# Changes to a minibinder against an HD domain-containing protein

The target was an HD domain-containing protein from Pseudomonadota.

Target sequence: MTDVAPVTLAQLRAAFPALPESPLIDRAFAYARDRSPAYLFNHVARSWMFAARLAALELVEHDAEVLAVSTLLHDLGLTDHAPGPNRFEVNGAGVAAAFAREQGFDDRRAQLVWDSIALHATPSISVFKEPEVALCARGIGIDFGTPDNDVLGAAAIASTIAAAPRLDMKRRFTACLCHMAKTRPEITYANFIRDFGERLVPGYRAPSWVDAVFSGPFSE

Starting binder sequence: SSEDVKELEEVLIEFARQMNVKLTPELREAIADLAKKVIDVVDKNPDEEDVKVVAKVKKLVKAAFSDLSKRFVRLAEYQVIRFILILRRRRARQ

Structure prediction before any mutation:
Amino acid sequence: MTDVAPVTLAQLRAAFPALPESPLIDRAFAYARDRSPAYLFNHVARSWMFAARLAALELVEHDAEVLAVSTLLHDLGLTDHAPGPNRFEVNGAGVAAAFAREQGFDDRRAQLVWDSIALHATPSISVFKEPEVALCARGIGIDFGTPDNDVLGAAAIASTIAAAPRLDMKRRFTACLCHMAKTRPEITYANFIRDFGERLVPGYRAPSWVDAVFSGPFSE
Amino acid sequence: SSEDVKELEEVLIEFARQMNVKLTPELREAIADLAKKVIDVVDKNPDEEDVKVVAKVKKLVKAAFSDLSKRFVRLAEYQVIRFILILRRRRARQ
Repeated sequence: MTDVAPVTLAQLRAAFPALPESPLIDRAFAYARDRSPAYLFNHVARSWMFAARLAALELVEHDAEVLAVSTLLHDLGLTDHAPGPNRFEVNGAGVAAAFAREQGFDDRRAQLVWDSIALHATPSISVFKEPEVALCARGIGIDFGTPDNDVLGAAAIASTIAAAPRLDMKRRFTACLCHMAKTRPEITYANFIRDFGERLVPGYRAPSWVDAVFSGPFSE
Repeated sequence: SSEDVKELEEVLIEFARQMNVKLTPELREAIADLAKKVIDVVDKNPDEEDVKVVAKVKKLVKAAFSDLSKRFVRLAEYQVIRFILILRRRRARQ
């Protein structure tokens, strides 16, 4: 695998001309690109495209700028640009919401960005929330293979991947998650990275809920 | 087909349960009627663009559940639209 330039906004829009346009979206795109390795940036770019395609296909009324900011910035917590004591989804949500407020988002729109990113890996919750929160999680999910892949269809998915190649996504993404489980295990115990830590990282030990219940100070 | 109608009806009954909405006889009848109307739209428009079929189906869902919350209607639309788009994909592959 060689160093490959990340996807450009022009390439995405050539693949899906209905992709929303605004100066704010351009700034969000650049913000994510400048803070992500190419494989991870292409992942968030595909996620935005998949979410936008779902919204167009299903005629979902939504805030296009909230959706773009949320999808494009959703993995900042996997980078050095969203440090914090929490699970990466929350660390990233905080940085993205701050970016959104700096761009002029009011409290409601910034909260939608925060919710979308904080819940992006918990589709069993996010699909019950506002359209932007649901679309964000669904678009991200397509990049890992979900039933929504059948909704969108193979042609739309192939077109998106052709525009924004995966760049060894499975191996590189796994290495990223294992690195986090190794170096900051305490922020992984409550999210999906726990599975990577437990299965792939020697010496990784997550707290047991069973142990917590039975070690309590009460007789029952 | 009648199998598709039954399957969509079952999806909507389960959805109502997930939303903690009481399955009154009136709601069960609205669900059964909606499922028939939705599948009829899909059956009669096999070559129509997806978005035009979706638009027709959204209108049917809104009418069927007009007395329910906007949130319920939006999530019901999601359930129905997902079902019919998967159905259309399966039929296009055959």

All structures and outcomes were predicted by computation, and none was measured experimentally.

## Step 1: Val51 to Thr, Ile86 to Leu

Binder Val51 (helix 3) touched target Leu57, and binder Ile86 (helix 4) touched target Val151. Changing them to Thr and Leu was predicted to be advantageous, and this design became the baseline. Both contacts persisted, while Thr51 added target Leu59 and Leu86 added target Asp150. The broader packing probably outweighed a lost hydrogen bond from binder Lys58 to the target Glu58 backbone.

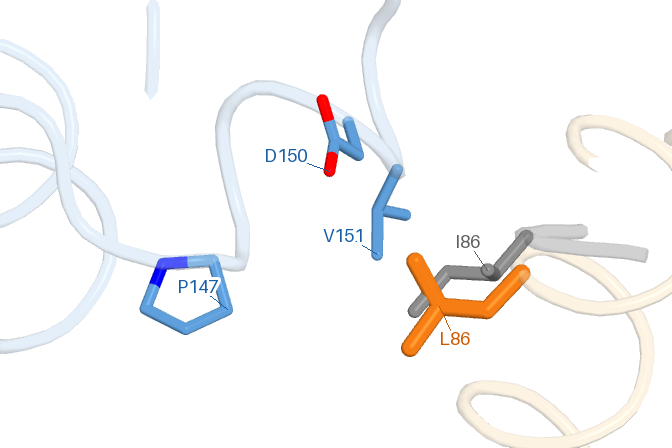
Ile86 to Leu, with the old side chain gray, the new one orange, and target Pro147, Asp150 and Val151 blue. These views use one predicted model apiece and draw its polar contacts as dashes; a bond that most other predictions lack is treated as absent in the text.

## Step 2: Asp50 to Ser, Val54 to Ala, Arg89 to Val

In binder helix 3, Asp50 lay against target Leu57, and Val54 against target Glu58 and Leu59. In helix 4, Arg89 hydrogen-bonded to the target backbone at Asp150 and Val151. Shortening all three brought a large predicted loss. The binder could not be placed reliably, possibly because packing and hydrogen bonds were removed together.

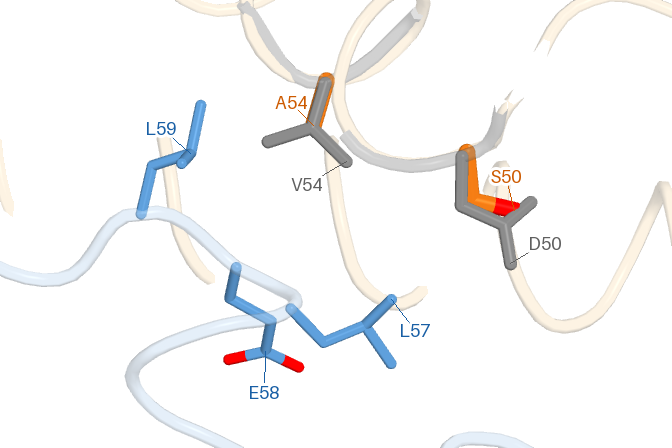
Val54 to Ala and Asp50 to Ser, with target Leu57, Glu58 and Leu59.

## Step 3: Val54 to Ile, Ala55 to Glu

Binder Val54 contacted target Glu58 and Leu59, the latter only grazed by binder Ala55. The variant was inferior to the baseline by the score. Ile54 additionally reached target Leu57, and Glu55 rested on target Leu59. The added contacts did not explain the loss, although a carboxylate beside leucine may have been unfavorable.

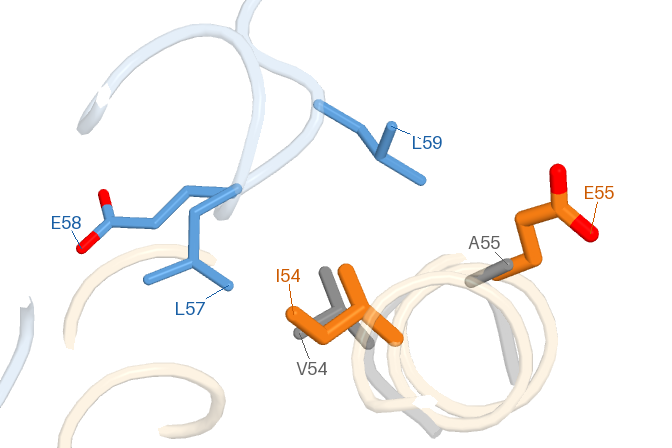
Val54 to Ile and Ala55 to Glu, with target Leu57, Glu58 and Leu59.

## Step 4: Leu75 to Tyr, Ile81 to Leu, Leu85 to Val

Along binder helix 4, Leu75 met target Phe128, Ile81 met target Glu58, and Leu85 spanned target Leu57 and Val151. The changes were predicted to be severely damaging. Leu81 and Tyr75 kept their partners, and Tyr75 and binder Lys58 gained backbone hydrogen bonds, but Val85 no longer reached target Leu57. That gap, or the bulk of tyrosine, may have been responsible.

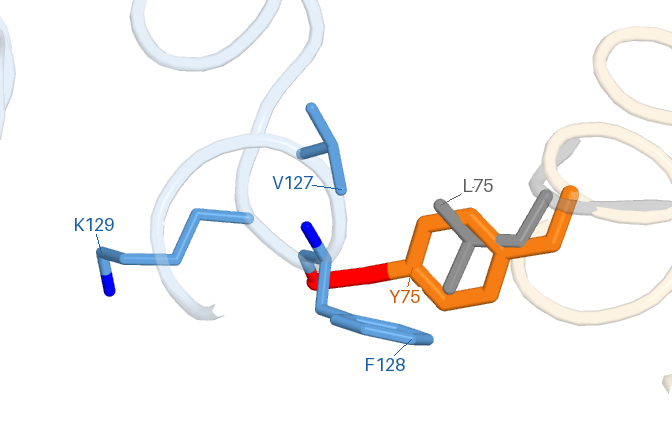
Leu75 to Tyr, with target Val127, Phe128 and Lys129.

## Step 5: Ala55 to Leu, Leu75 to Val, Arg82 to Asp

Binder Ala55 brushed target Leu59, Leu75 touched target Phe128, and Arg82 formed a salt bridge with target Asp148. The result was far inferior by the score. Leu55 and Val75 contacted the same partners. Asp82 paired with target Arg138 but sat near target Glu58 and Asp148, so repulsion between acids was a likely cause.

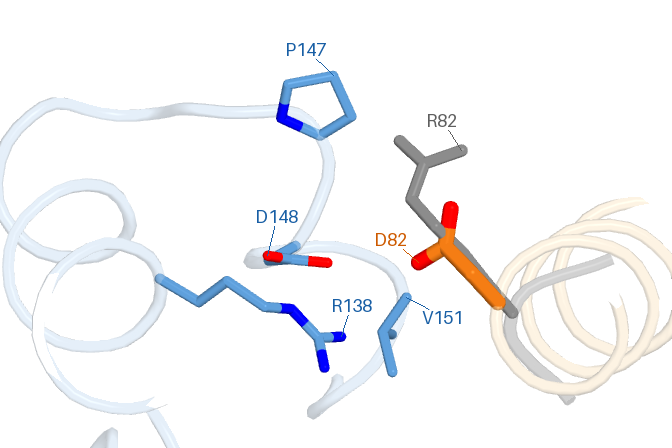
Arg82 to Asp, with target Arg138, Pro147, Asp148 and Val151.

## Step 6: Val54 to Phe, Arg71 to Tyr, Leu75 to Tyr

Binder Val54 sat against target Glu58 and Leu59. Binder Arg71 (helix 4) hydrogen-bonded to the backbone of target Phe128, a residue that binder Leu75 also touched. Introducing three aromatics caused a large predicted loss. No dependable binding arrangement emerged, perhaps because the rings were too bulky.

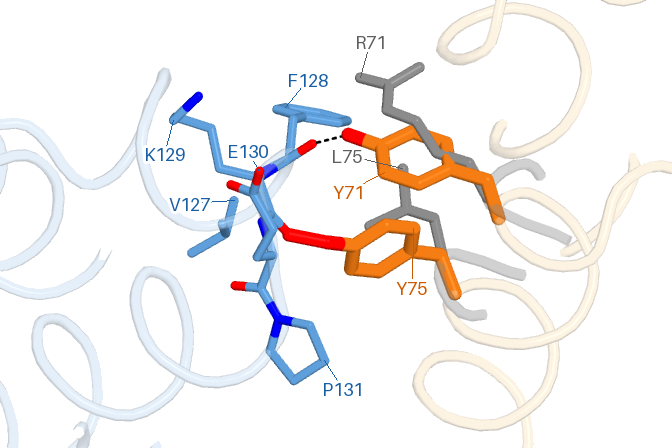
Arg71 to Tyr and Leu75 to Tyr, with target Val127 through Pro131.

## Step 7: Gln18 to Phe, Thr51 to Phe, Ala55 to Phe

Binder Gln18 (helix 1) touched target Phe128, Thr51 touched target Leu57 and Leu59, and Ala55 skimmed target Leu59. The phenylalanines were predicted to be damaging. Phe18 kept its partner, Phe55 leaned on target Leu59, and binder Lys58 regained its bond to target Glu58. However, Phe51 hardly reached either leucine and binder Met19 lost target Phe128, plausibly outweighing those gains.

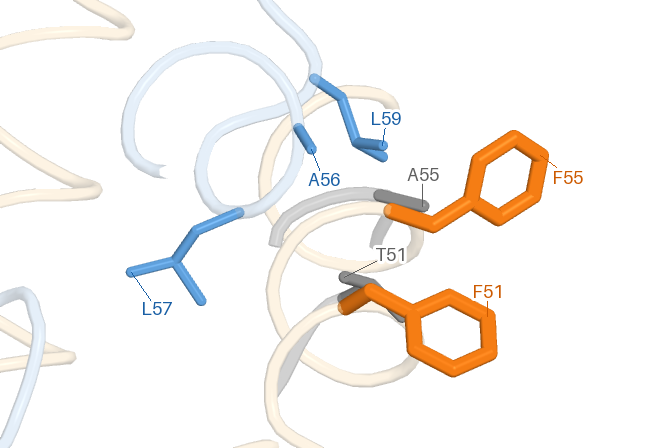
Thr51 to Phe and Ala55 to Phe, with target Ala56, Leu57 and Leu59.

## Step 8: Tyr78 to Ile, Arg82 to Glu

In binder helix 4, Tyr78 lay against target Arg138, and Arg82 paired with target Asp148. By the score, the variant was far inferior. Its position on the target was uncertain. As in step 5, an acid at position 82 probably turned attraction to Asp148 into repulsion, although losing the tyrosine ring may also have mattered.

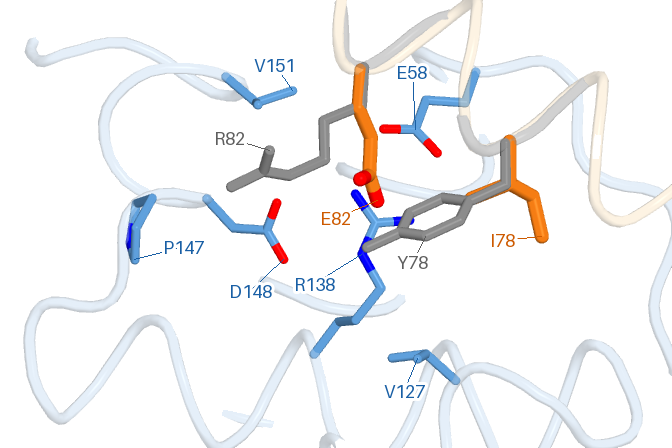
Tyr78 to Ile and Arg82 to Glu, overlaid on the baseline pose, with target Glu58, Val127, Arg138 and Asp148.

## Step 9: Ser69 to Asp, Leu75 to Val, Ile81 to Val

Binder Ser69, in a loop, had no persistent target contact, while Leu75 touched target Phe128 and Ile81 touched target Glu58. The changes gave a predicted gain and were carried forward. Asp69 stayed off the interface, and both valines kept their partners. Binder Tyr78 added target Val127, and binder Lys58 recovered its bond to the target Glu58 backbone. Smaller side chains may have let the helices settle closer, which also suggested that Val75 had not been the main problem in step 5.

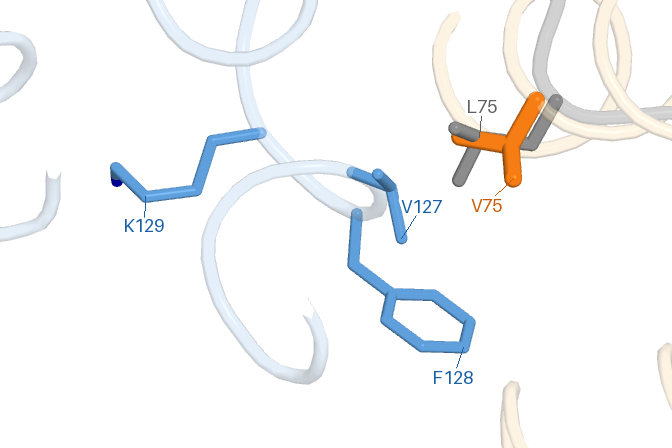
Leu75 to Val, with target Val127, Phe128 and Lys129.

## Step 10: Val11 to Lys, Arg17 to Tyr, Val21 to Ser

Binder Val11 and Arg17 (helix 1) and Val21 (a loop) made no lasting contact with the target. The variant was superior by the score and became the baseline. The new residues made none either, so contacts did not explain the gain.

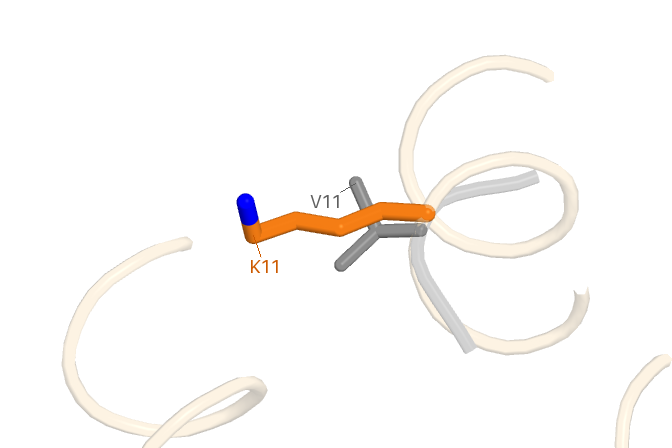
Val11 to Lys, with no target residue near enough to draw.

## Step 11: Thr51 to Phe, Lys58 to Arg, Arg89 to Glu

Binder Thr51 contacted target Leu57 and Leu59. Binder Lys58 (helix 3) hydrogen-bonded to the target backbone at Glu58 and Leu59, as did Arg89 at Asp150 and Val151. A large predicted loss followed the changes. Arg58 preserved its bonds, but Phe51 lost target Leu57. Glu89 could not donate arginine's hydrogen bonds and probably repelled nearby target Asp150.

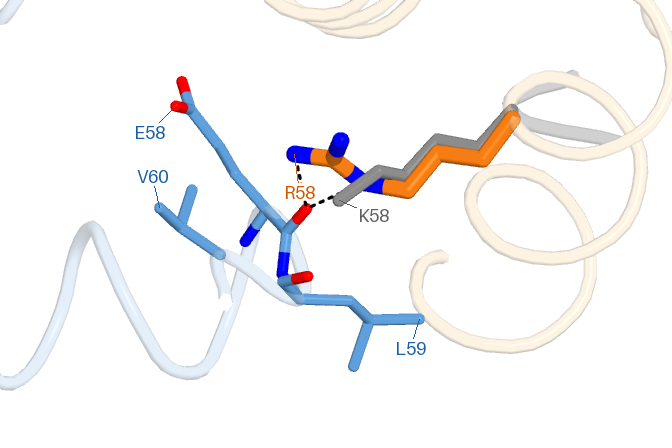
Lys58 to Arg, with target Glu58, Leu59 and Val60.

## Step 12: Asp69 to Ser, Arg74 to His, Tyr78 to Ser

Binder Asp69 had no regular target partner. Binder Arg74 (helix 4) bonded to the target Lys129 backbone and touched target Pro131, while Tyr78 covered target Val127 and Arg138. The combination was predicted to be damaging. Ser69 remained unengaged, His74 kept only Pro131, Ser78 scarcely reached Arg138, and binder Met19 lost target Phe128. The shorter side chains at 74 and 78 apparently lacked the necessary reach.

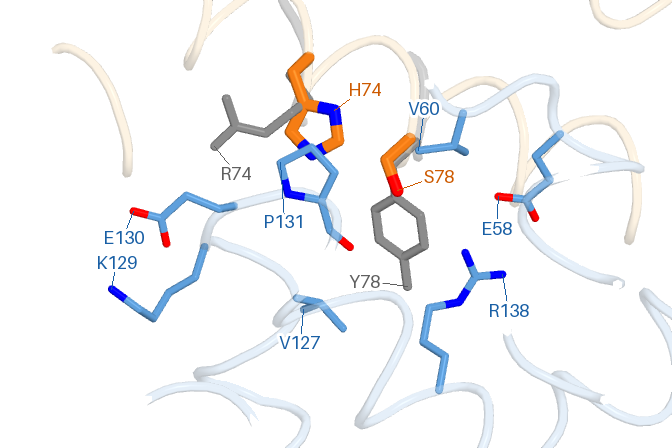
Arg74 to His and Tyr78 to Ser, with target Val127, Lys129, Pro131 and Arg138.

## Step 13: Thr51 to Leu, Val54 to His, Arg89 to Tyr

Binder Thr51 and Val54 together covered target Leu57 through Leu59, and Arg89 bonded to the target backbone at Asp150 and Val151. Replacing them was predicted to be strongly damaging. The complex could not be modelled with confidence, leaving crowding along helix 3 and loss of the arginine's bonds as tentative explanations.

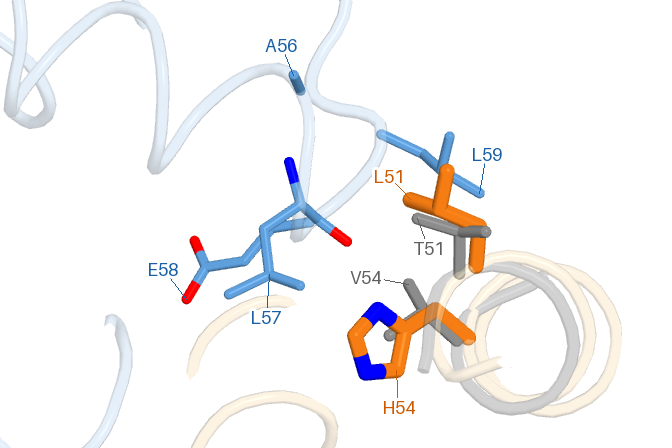
Thr51 to Leu and Val54 to His, with target Ala56 through Leu59.

## Step 14: Thr51 to Val, Tyr78 to Trp, Leu86 to Arg

Binder Thr51 touched target Leu57 and Leu59, Tyr78 touched target Val127 and Arg138, and Leu86 touched target Asp150 and Val151. This design was far inferior by the score. Val51 and Trp78 retained their partners, Arg86 kept only Val151, and binder Arg82 was no longer near the like-charged target Arg138. Losing leucine's nonpolar packing may have contributed, but these modest differences did not explain so large a loss.

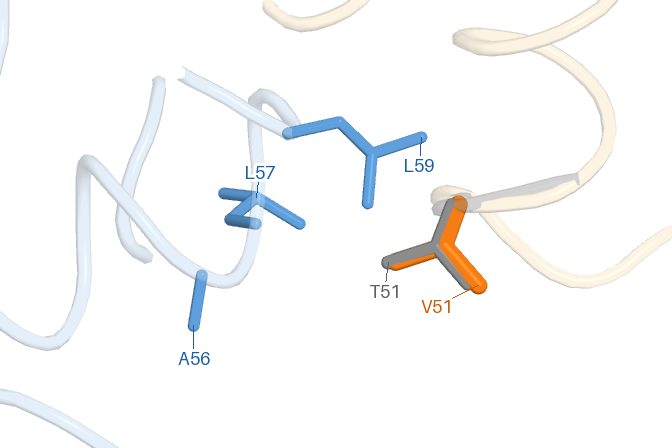
Thr51 to Val, with target Ala56, Leu57 and Leu59.

## Step 15: Lys58 to Val, Arg74 to Phe

Binder Lys58 bonded to the target backbone at Glu58 and Leu59, while Arg74 bonded to it at Lys129 and touched target Pro131. Making both nonpolar produced a large predicted loss. Val58 only grazed target Glu58, Phe74 kept just Pro131, and binder Thr51 lost target Leu59. Neither new side chain could donate hydrogen bonds, which was the likely reason.

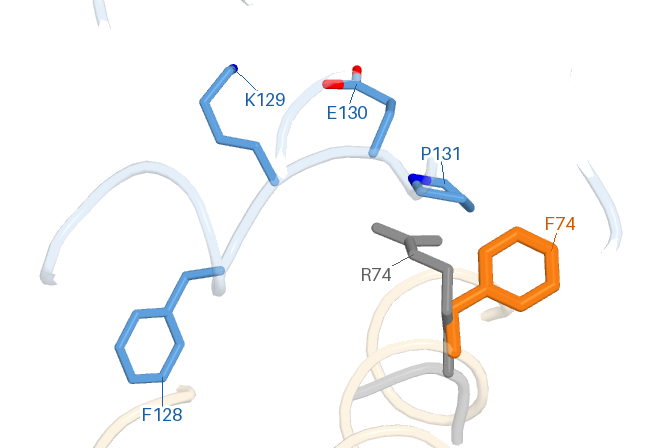
Arg74 to Phe, with target Phe128 through Pro131.

## The final design and the target's preferences

The best design came from step 10, combined the changes of steps 1, 9 and 10, and was far superior to the start by the score. Its interface was predicted with confidence.

Final binder sequence: SSEDVKELEEKLIEFAYQMNSKLTPELREAIADLAKKVIDVVDKNPDEEDTKVVAKVKKLVKAAFSDLDKRFVRVAEYQVVRFILLLRRRRARQ

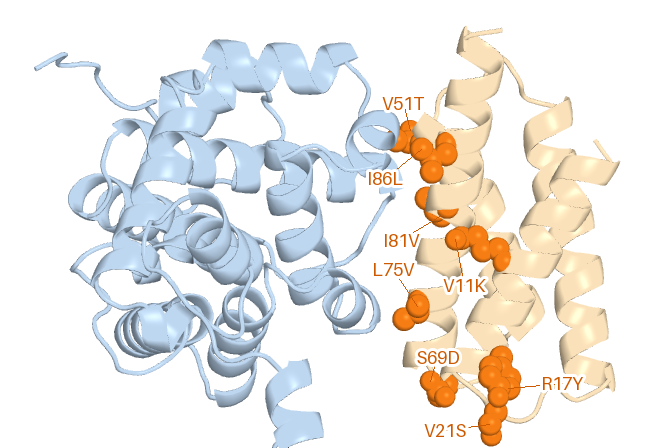
The final complex, with the target pale blue, the binder pale orange, and side chains differing from the start as orange spheres.

Binder helices 3 and 4 carried the interface. Because changes always came in groups, preferences at single positions remained inferences.

The predictions favored compact binder residues against the target's Leu57 to Leu59 stretch (Thr51, Val54, Val81) and Phe128 (Val75, assisted by Met19). They also favored leucines at 85 and 86 over target Val151, and tyrosine at 78 across target Val127 and Arg138. Long, basic binder side chains supplied the polar contacts: Lys58, Arg74 and Arg89 to the target backbone, and Arg82 to target Asp148.

The predictions disfavored designs with acids at binder positions 82 or 89, rings at 51, 54 or 75, larger residues at 55, shorter ones at 78 or 85, or nonpolar ones at 58 and 74.